Client: The target is an mRNA interferase from Moorena, possibly just one domain of it: MVAIPKQFEVYLVCLDPTIGFEIKKTRPCVIISPNEMNKYIKTVIIAPMTTAKRNYPTRVNLTFKGKEAQVVLDQIRTIDKSRLINKLGKLPEEIGNQVVDTLVEMFSRD

The starting binder is a nanobody, numbered sequentially along its chain: QVQLQESGGGLVQAGGSLRLSCAASGRLDNVILVGWFRQAPGKEREFVAAIFTGSGRTKYVDSVKGRFTISRDNSKNTVYLEMNSLKPEDTAVYYCGALEIPFGEIDIEKDYDYWGQGTQVTVSS

This is the structural model for those sequences.
Amino acid sequence: MVAIPKQFEVYLVCLDPTIGFEIKKTRPCVIISPNEMNKYIKTVIIAPMTTAKRNYPTRVNLTFKGKEAQVVLDQIRTIDKSRLINKLGKLPEEIGNQVVDTLVEMFSRD
Amino acid sequence: QVQLQESGGGLVQAGGSLRLSCAASGRLDNVILVGWFRQAPGKEREFVAAIFTGSGRTKYVDSVKGRFTISRDNSKNTVYLEMNSLKPEDTAVYYCGALEIPFGEIDIEKDYDYWGQGTQVTVSS
Repeated sequence: MVAIPKQFEVYLVCLDPTIGFEIKKTRPCVIISPNEMNKYIKTVIIAPMTTAKRNYPTRVNLTFKGKEAQVVLDQIRTIDKSRLINKLGKLPEEIGNQVVDTLVEMFSRD
Repeated sequence: QVQLQESGGGLVQAGGSLRLSCAASGRLDNVILVGWFRQAPGKEREFVAAIFTGSGRTKYVDSVKGRFTISRDNSKNTVYLEMNSLKPEDTAVYYCGALEIPFGEIDIEKDYDYWGQGTQVTVSS
């Protein structure tokens, strides 16, 4: 049985168009969906990670596994849990807090 | 910062078996994928098989499915390629490659960060 993914865990994610057929294209992503969703629903909500540095308010900077990276909150998406290949780690608590604060601001009323 | 050393190559008759080893050393904390590739004379290097270090999930090129098995010994930082029912077409220099955590889209059949020196496999009729 695959462990239930937790909020702010980082996974290598399969991006290929057909689920379960072949793994070819992959990218690291952080789970942003809450643990209640992650426990009961077949999908999770993710944000990709990148080393490209853009000065956008929707990006959260961090050092992860010795590399400077950004969590890309302007590119969130829903994926099937079967696309989660490897757990790579988890965001530090303070970075997770920044992710949540940024998401709240992004979706606040104009 | 990752070094890879292949071993186990040699001369074998068609139908025979070999086991290749890829020993990894250095800073392995961020290695998430190890793959085997091969290059026959006059051809480009081609993907053979890969294993994800966390999940243990594997992928094979169609021409080796059912004949080759990739596996990993976590305690020794070594990845194996068990090659059975070998054919003359399997003759090549076999290379292992390792991929660290990427921060963009990658193709697991091509985009590796570190490579070994290779080990020769020769399959005679």

Consultant: Every structure and outcome here reflects how a computer model sees the interface, and none is a laboratory measurement.

Client: The first trial is F52R. In the starting design, our reference, Phe52 of CDR2 rests against target Leu12, Ile23, Ile85 and Asn86. What happens?

Consultant: It ranks lower, with no reliable binding pose. A charged arginine probably suits this largely hydrophobic patch poorly.

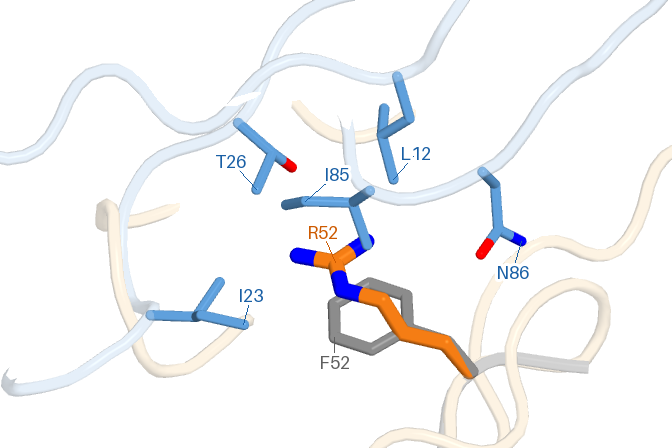
F52R overlaid on the reference pose, with the old side chain gray, the new one orange, and target residues including Leu12, Ile23 and Ile85 blue. Each close-up shows one of several predicted models, with close polar atoms joined by dashes; the discussion ignores those that don't recur across predictions.

Client: And I108Y? Ile108 in CDR3 lies against target Ile23 and Lys24, with a backbone-to-backbone hydrogen bond to Lys24.

Consultant: It underperforms in silico, and the binder's placement becomes uncertain. The larger ring may not fit where the backbones pair.

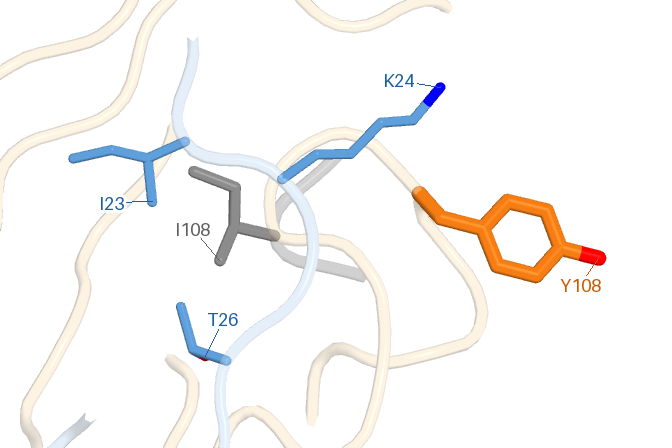
I108Y overlaid on the reference pose, near target Ile23 and Lys24.

Client: What about N30W? Asn30 in CDR1 hydrogen-bonds to the backbone of target Lys65.

Consultant: The ranking is about the same, so the reference stays. Tryptophan leans on Lys65 instead, while other contacts shift. The gains and losses may simply cancel.

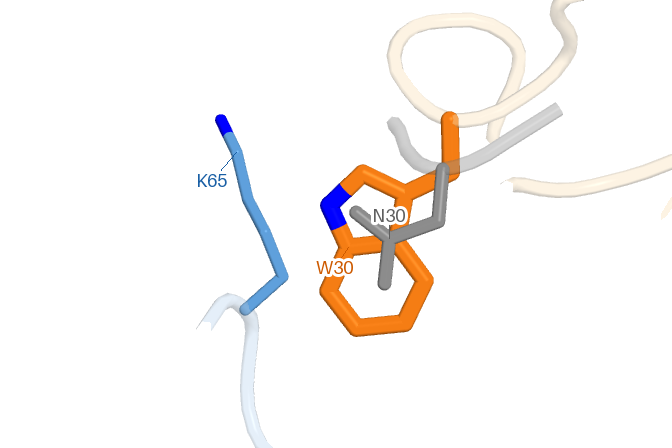
N30W beside target Lys65.

Client: Next are L99I and G104E, in CDR3. Leu99 has no consistent target contact, and Gly104 only grazes target Thr26, Arg27, Pro28 and Met49.

Consultant: The modelled interaction gets stronger, and this becomes the reference. Glu104 hydrogen-bonds to target Thr50 and the backbone of Thr51, while Ile99 makes no lasting contact. The new bonds are a plausible cause, though neither replacement is tried alone.

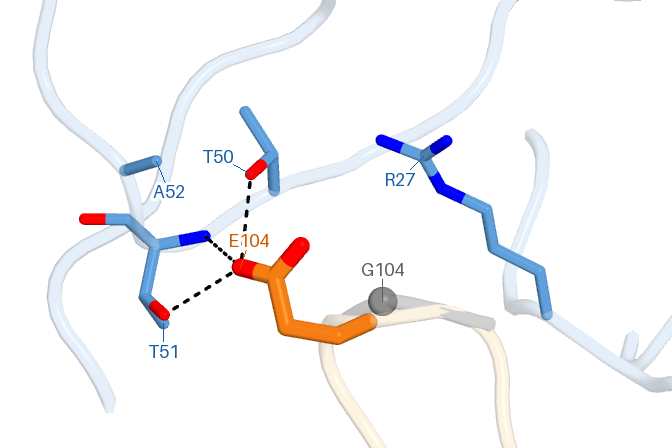
G104E with target Arg27, Thr50 and Thr51.

Client: How about I32V, T53Q, G54N and I101L together? Ile32 brushes target Leu12, Asn86 and Leu88, Thr53 and Gly54 skim Asn86, and Ile101 meets Lys65 and Leu88.

Consultant: The set ranks higher and is carried forward. Val32 settles against target Leu12 and Leu88, Leu101 adds Phe64, and Gln53 remains peripheral. Asn54 hydrogen-bonds through its backbone to Asn86, and also to the backbone of Lys87. Better fit and extra bonding could both contribute.

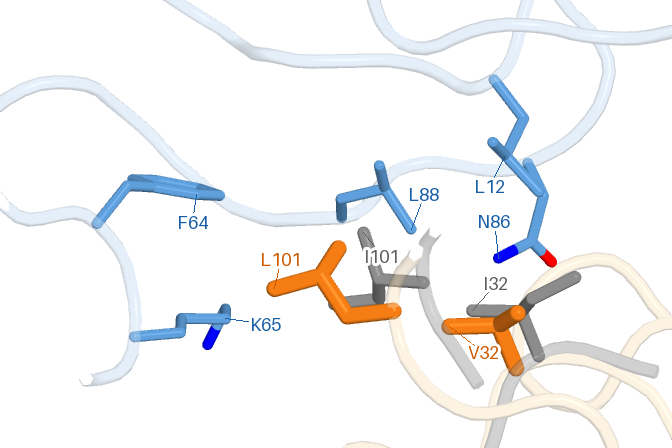
I101L and I32V among target Leu12, Phe64, Lys65 and Leu88.

Client: Then S55H, P102I, F103S and E105H? Ser55 hydrogen-bonds to target Ile85 and Asn86, Pro102 touches Leu12, and Glu105 touches Lys25. Phe103 nestles among Met49, Thr51, Phe64, Lys67 and Ala69.

Consultant: These are predicted to weaken binding greatly, leaving no dependable pose. Serine would vacate much of the space Phe103 fills, but any of the replacements could be responsible.

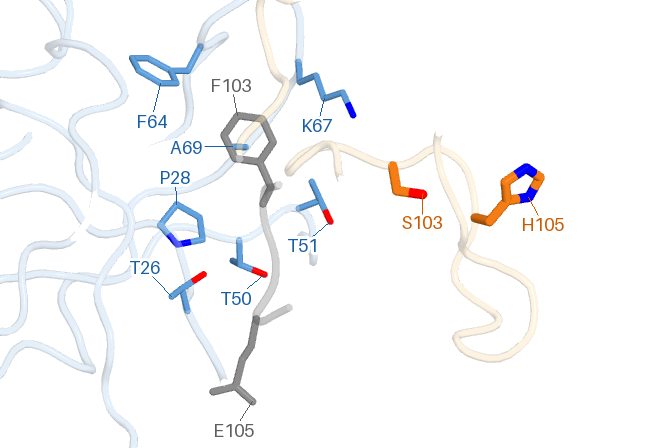
F103S and E105H overlaid on the reference pose, near target Thr26, Thr51, Phe64 and Ala69.

Client: What does E105Y do alone, given that Glu105 lies along target Lys25?

Consultant: It ranks far lower, even though tyrosine spreads across target Leu15, Lys25, Thr26 and Arg27. The contacts don't explain that, although losing a negative charge near lysine and arginine might.

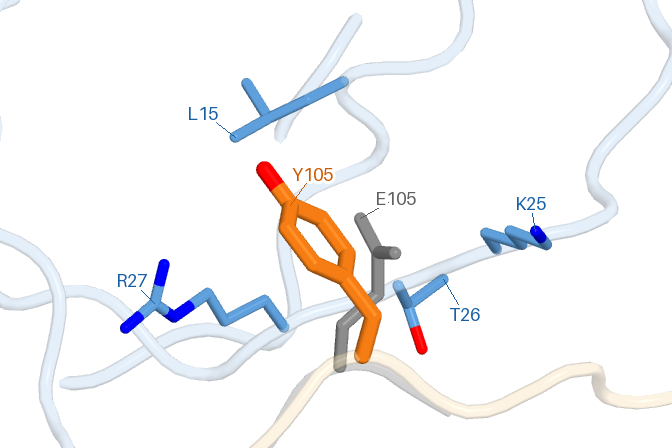
E105Y with target Leu15, Lys25, Thr26 and Arg27.

Client: Now V32T, F52T, K59F and I108Y. Val32 touches target Leu12 and Leu88, Phe52 covers the patch around Ile23 and Ile85, Lys59 hydrogen-bonds to the Ile23 backbone, and Ile108 pairs with Lys24.

Consultant: The combination is expected to hurt badly, and no convincing complex emerges. I108Y already ranks lower alone, and the threonines probably give up hydrophobic contact, but the effects can't be separated.

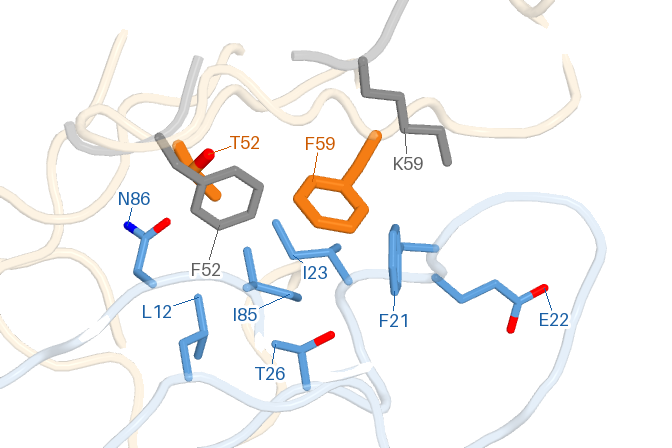
F52T and K59F near target Leu12, Glu22, Ile23 and Ile85.

Client: And N54R? Asn54 hydrogen-bonds to target Asn86 and the Lys87 backbone.

Consultant: The modelled interaction gets weaker. Arginine keeps the backbone bond to Asn86 but loses the one to Lys87, and its positive charge probably repels that lysine.

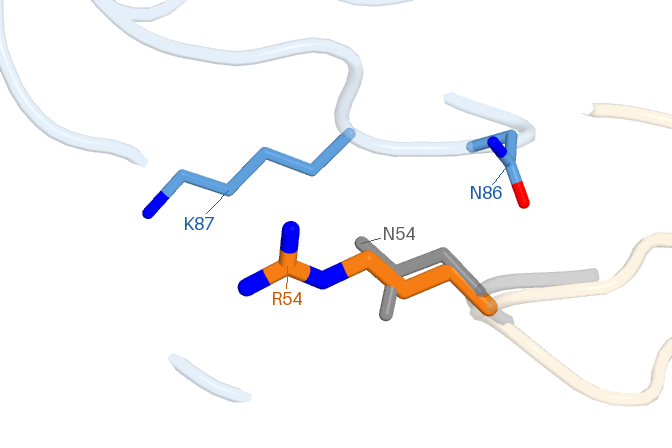
N54R beside target Asn86 and Lys87.

Client: What about D107H? Asp107 sits against target Lys24 and Lys25.

Consultant: That underperforms heavily in silico, without a trustworthy pose. Aspartate forms a salt bridge with Lys25 in the starting design, and a mostly neutral histidine would likely forfeit such attraction.

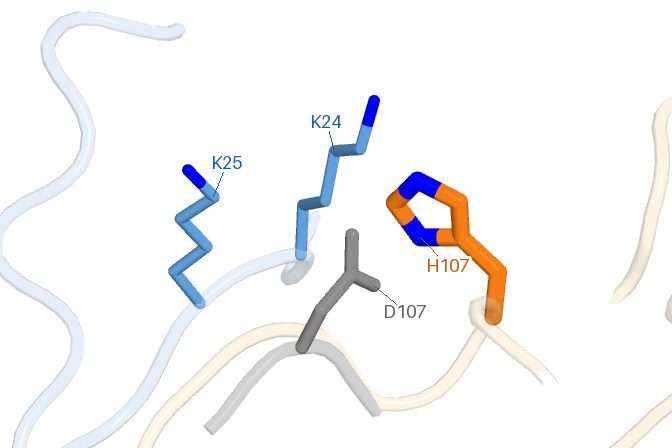
D107H overlaid on the reference pose, near target Lys24 and Lys25.

Client: Suppose N54R comes with S55P. Asn54 and Ser55 together hydrogen-bond along target Ile85, Asn86 and Lys87.

Consultant: The pair ranks far lower, and the pose is unresolved. The drop exceeds that of N54R alone, suggesting that proline adds harm. It has neither serine's hydroxyl nor a backbone NH to donate.

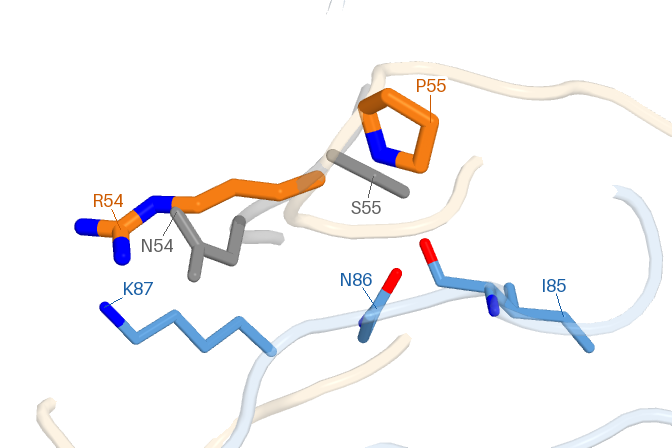
N54R and S55P with target Ile85, Asn86 and Lys87.

Client: How does F52Y fare? Phe52 still contacts target Leu12, Ile23, Ile85 and Asn86.

Consultant: It is predicted to weaken binding sharply, and the model finds no secure placement. Only a hydroxyl is added, so the patch seems to have little tolerance for extra length or polarity, which also fits the arginine result.

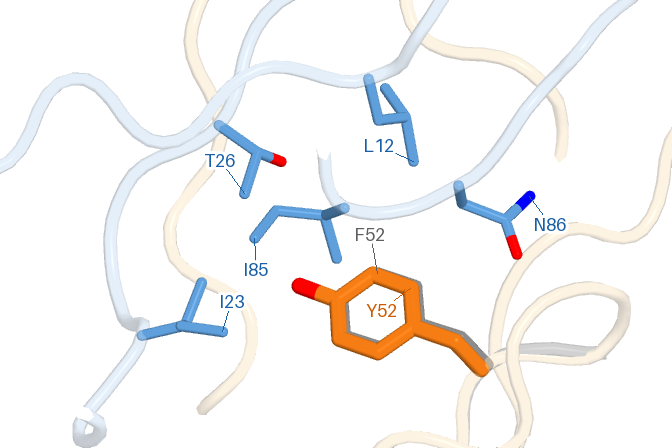
F52Y among target Leu12, Ile23, Ile85 and Asn86.

Client: And E100D? Glu100 in CDR3 makes no persistent contact with the target.

Consultant: This one outperforms the reference in silico and replaces it. Asp100 forms a salt bridge with target Lys67, perhaps because the shorter side chain positions its charge better.

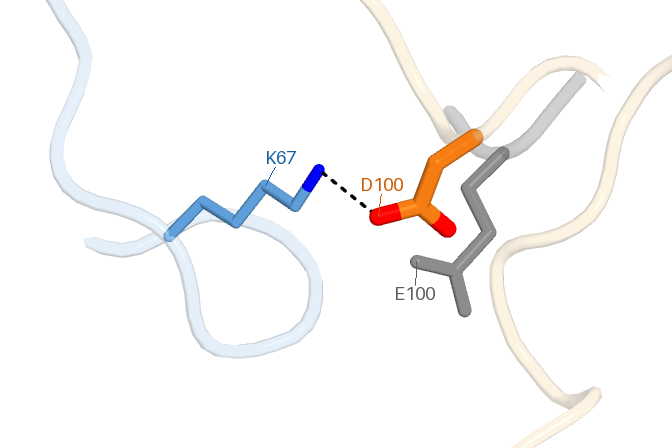
E100D beside target Lys67.

Client: What about P102H, where Pro102 rests on target Leu12?

Consultant: It is expected to help, and becomes the reference. Yet His102 only grazes target Pro28, and binder Leu101 loses its contact with target Leu88. The contacts leave this gain unexplained.

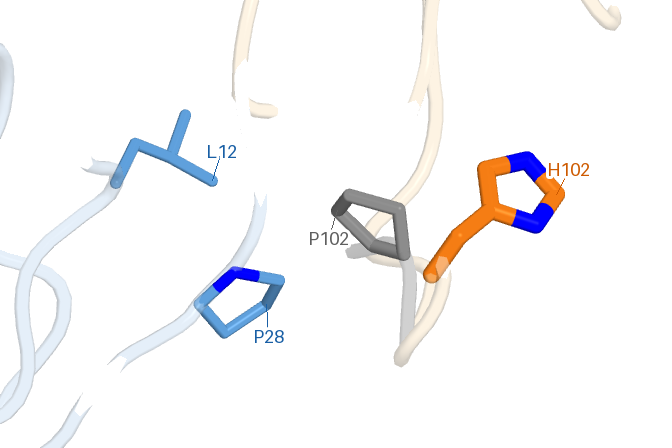
P102H with target Leu12 and Pro28.

Client: Next is S55R. Ser55 hydrogen-bonds to the backbone of target Ile85 and, through both backbone and side chain, to Asn86.

Consultant: The modelled interaction gets much weaker. Arginine loses those bonds and merely brushes target Val2, Ala3 and Asn86. A small hydrogen-bonding residue appears to fit best, consistent with the combinations containing histidine or proline here.

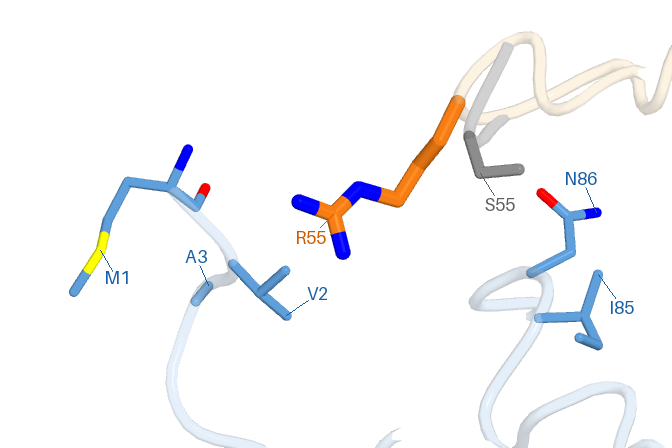
S55R near target Val2, Ala3, Ile85 and Asn86.

Client: And V32A with L101Y? Val32 contacts target Leu12 and Leu88, while Leu101 contacts Phe64, Lys65 and Lys67.

Consultant: They rank far lower, with no credible pose. Alanine may leave a gap and tyrosine may crowd its neighbors, but neither is tried separately.

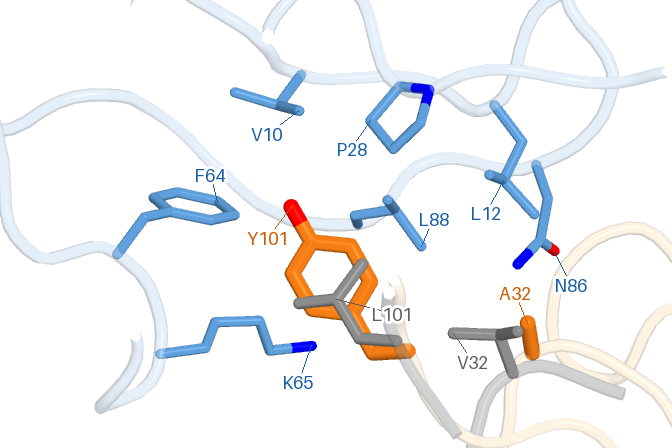
L101Y and V32A among target Leu12, Phe64, Lys65 and Leu88.

Client: Which design is best overall?

Consultant: The one carrying I32V, T53Q, G54N, L99I, E100D, I101L, P102H and G104E. It ranks far higher than the start and has a confidently predicted interface, although the Asp100 salt bridge is not among its steady contacts.

Its sequence is: QVQLQESGGGLVQAGGSLRLSCAASGRLDNVVLVGWFRQAPGKEREFVAAIFQNSGRTKYVDSVKGRFTISRDNSKNTVYLEMNSLKPEDTAVYYCGAIDLHFEEIDIEKDYDYWGQGTQVTVSS

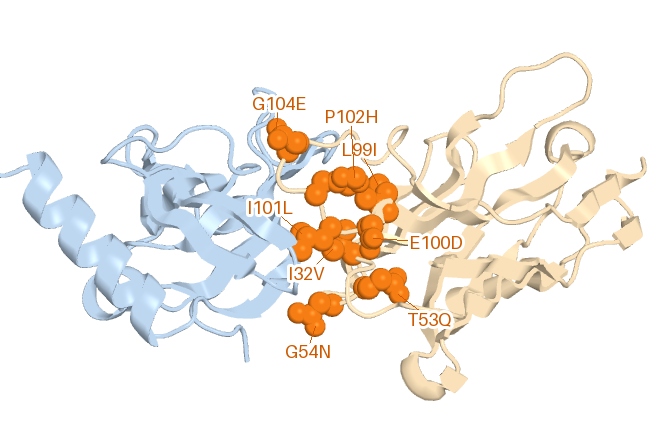
The final complex, with the target pale blue, the binder pale orange, and side chains that differ from the start as orange spheres.

Client: What does this target want from a binder?

Consultant: The predictions favor well-fitted hydrophobic side chains. Binder Phe52 covers target Leu12, Ile23 and Ile85, and Phe103 lies among Met49, Phe64 and Ala69. Aliphatic residues suit 32 and 101, though the evidence there and at 103 comes from grouped replacements.

They also favor hydrogen bonds from binder Asn54 and Ser55 to target Ile85 through Lys87, and backbone pairing of binder Phe103, Ile106 and Ile108 with target Thr51, Thr26 and Lys24. Acidic residues at 100, 104, 105 and 107 appear to suit this lysine-rich surface. His102 is preferred for unclear reasons, and position 30 tolerates tryptophan.

They argue against arginine at 52, 54 or 55, tyrosine at 52, 105 or 108, and histidine at 107. Touching more of the target does not by itself improve predicted binding.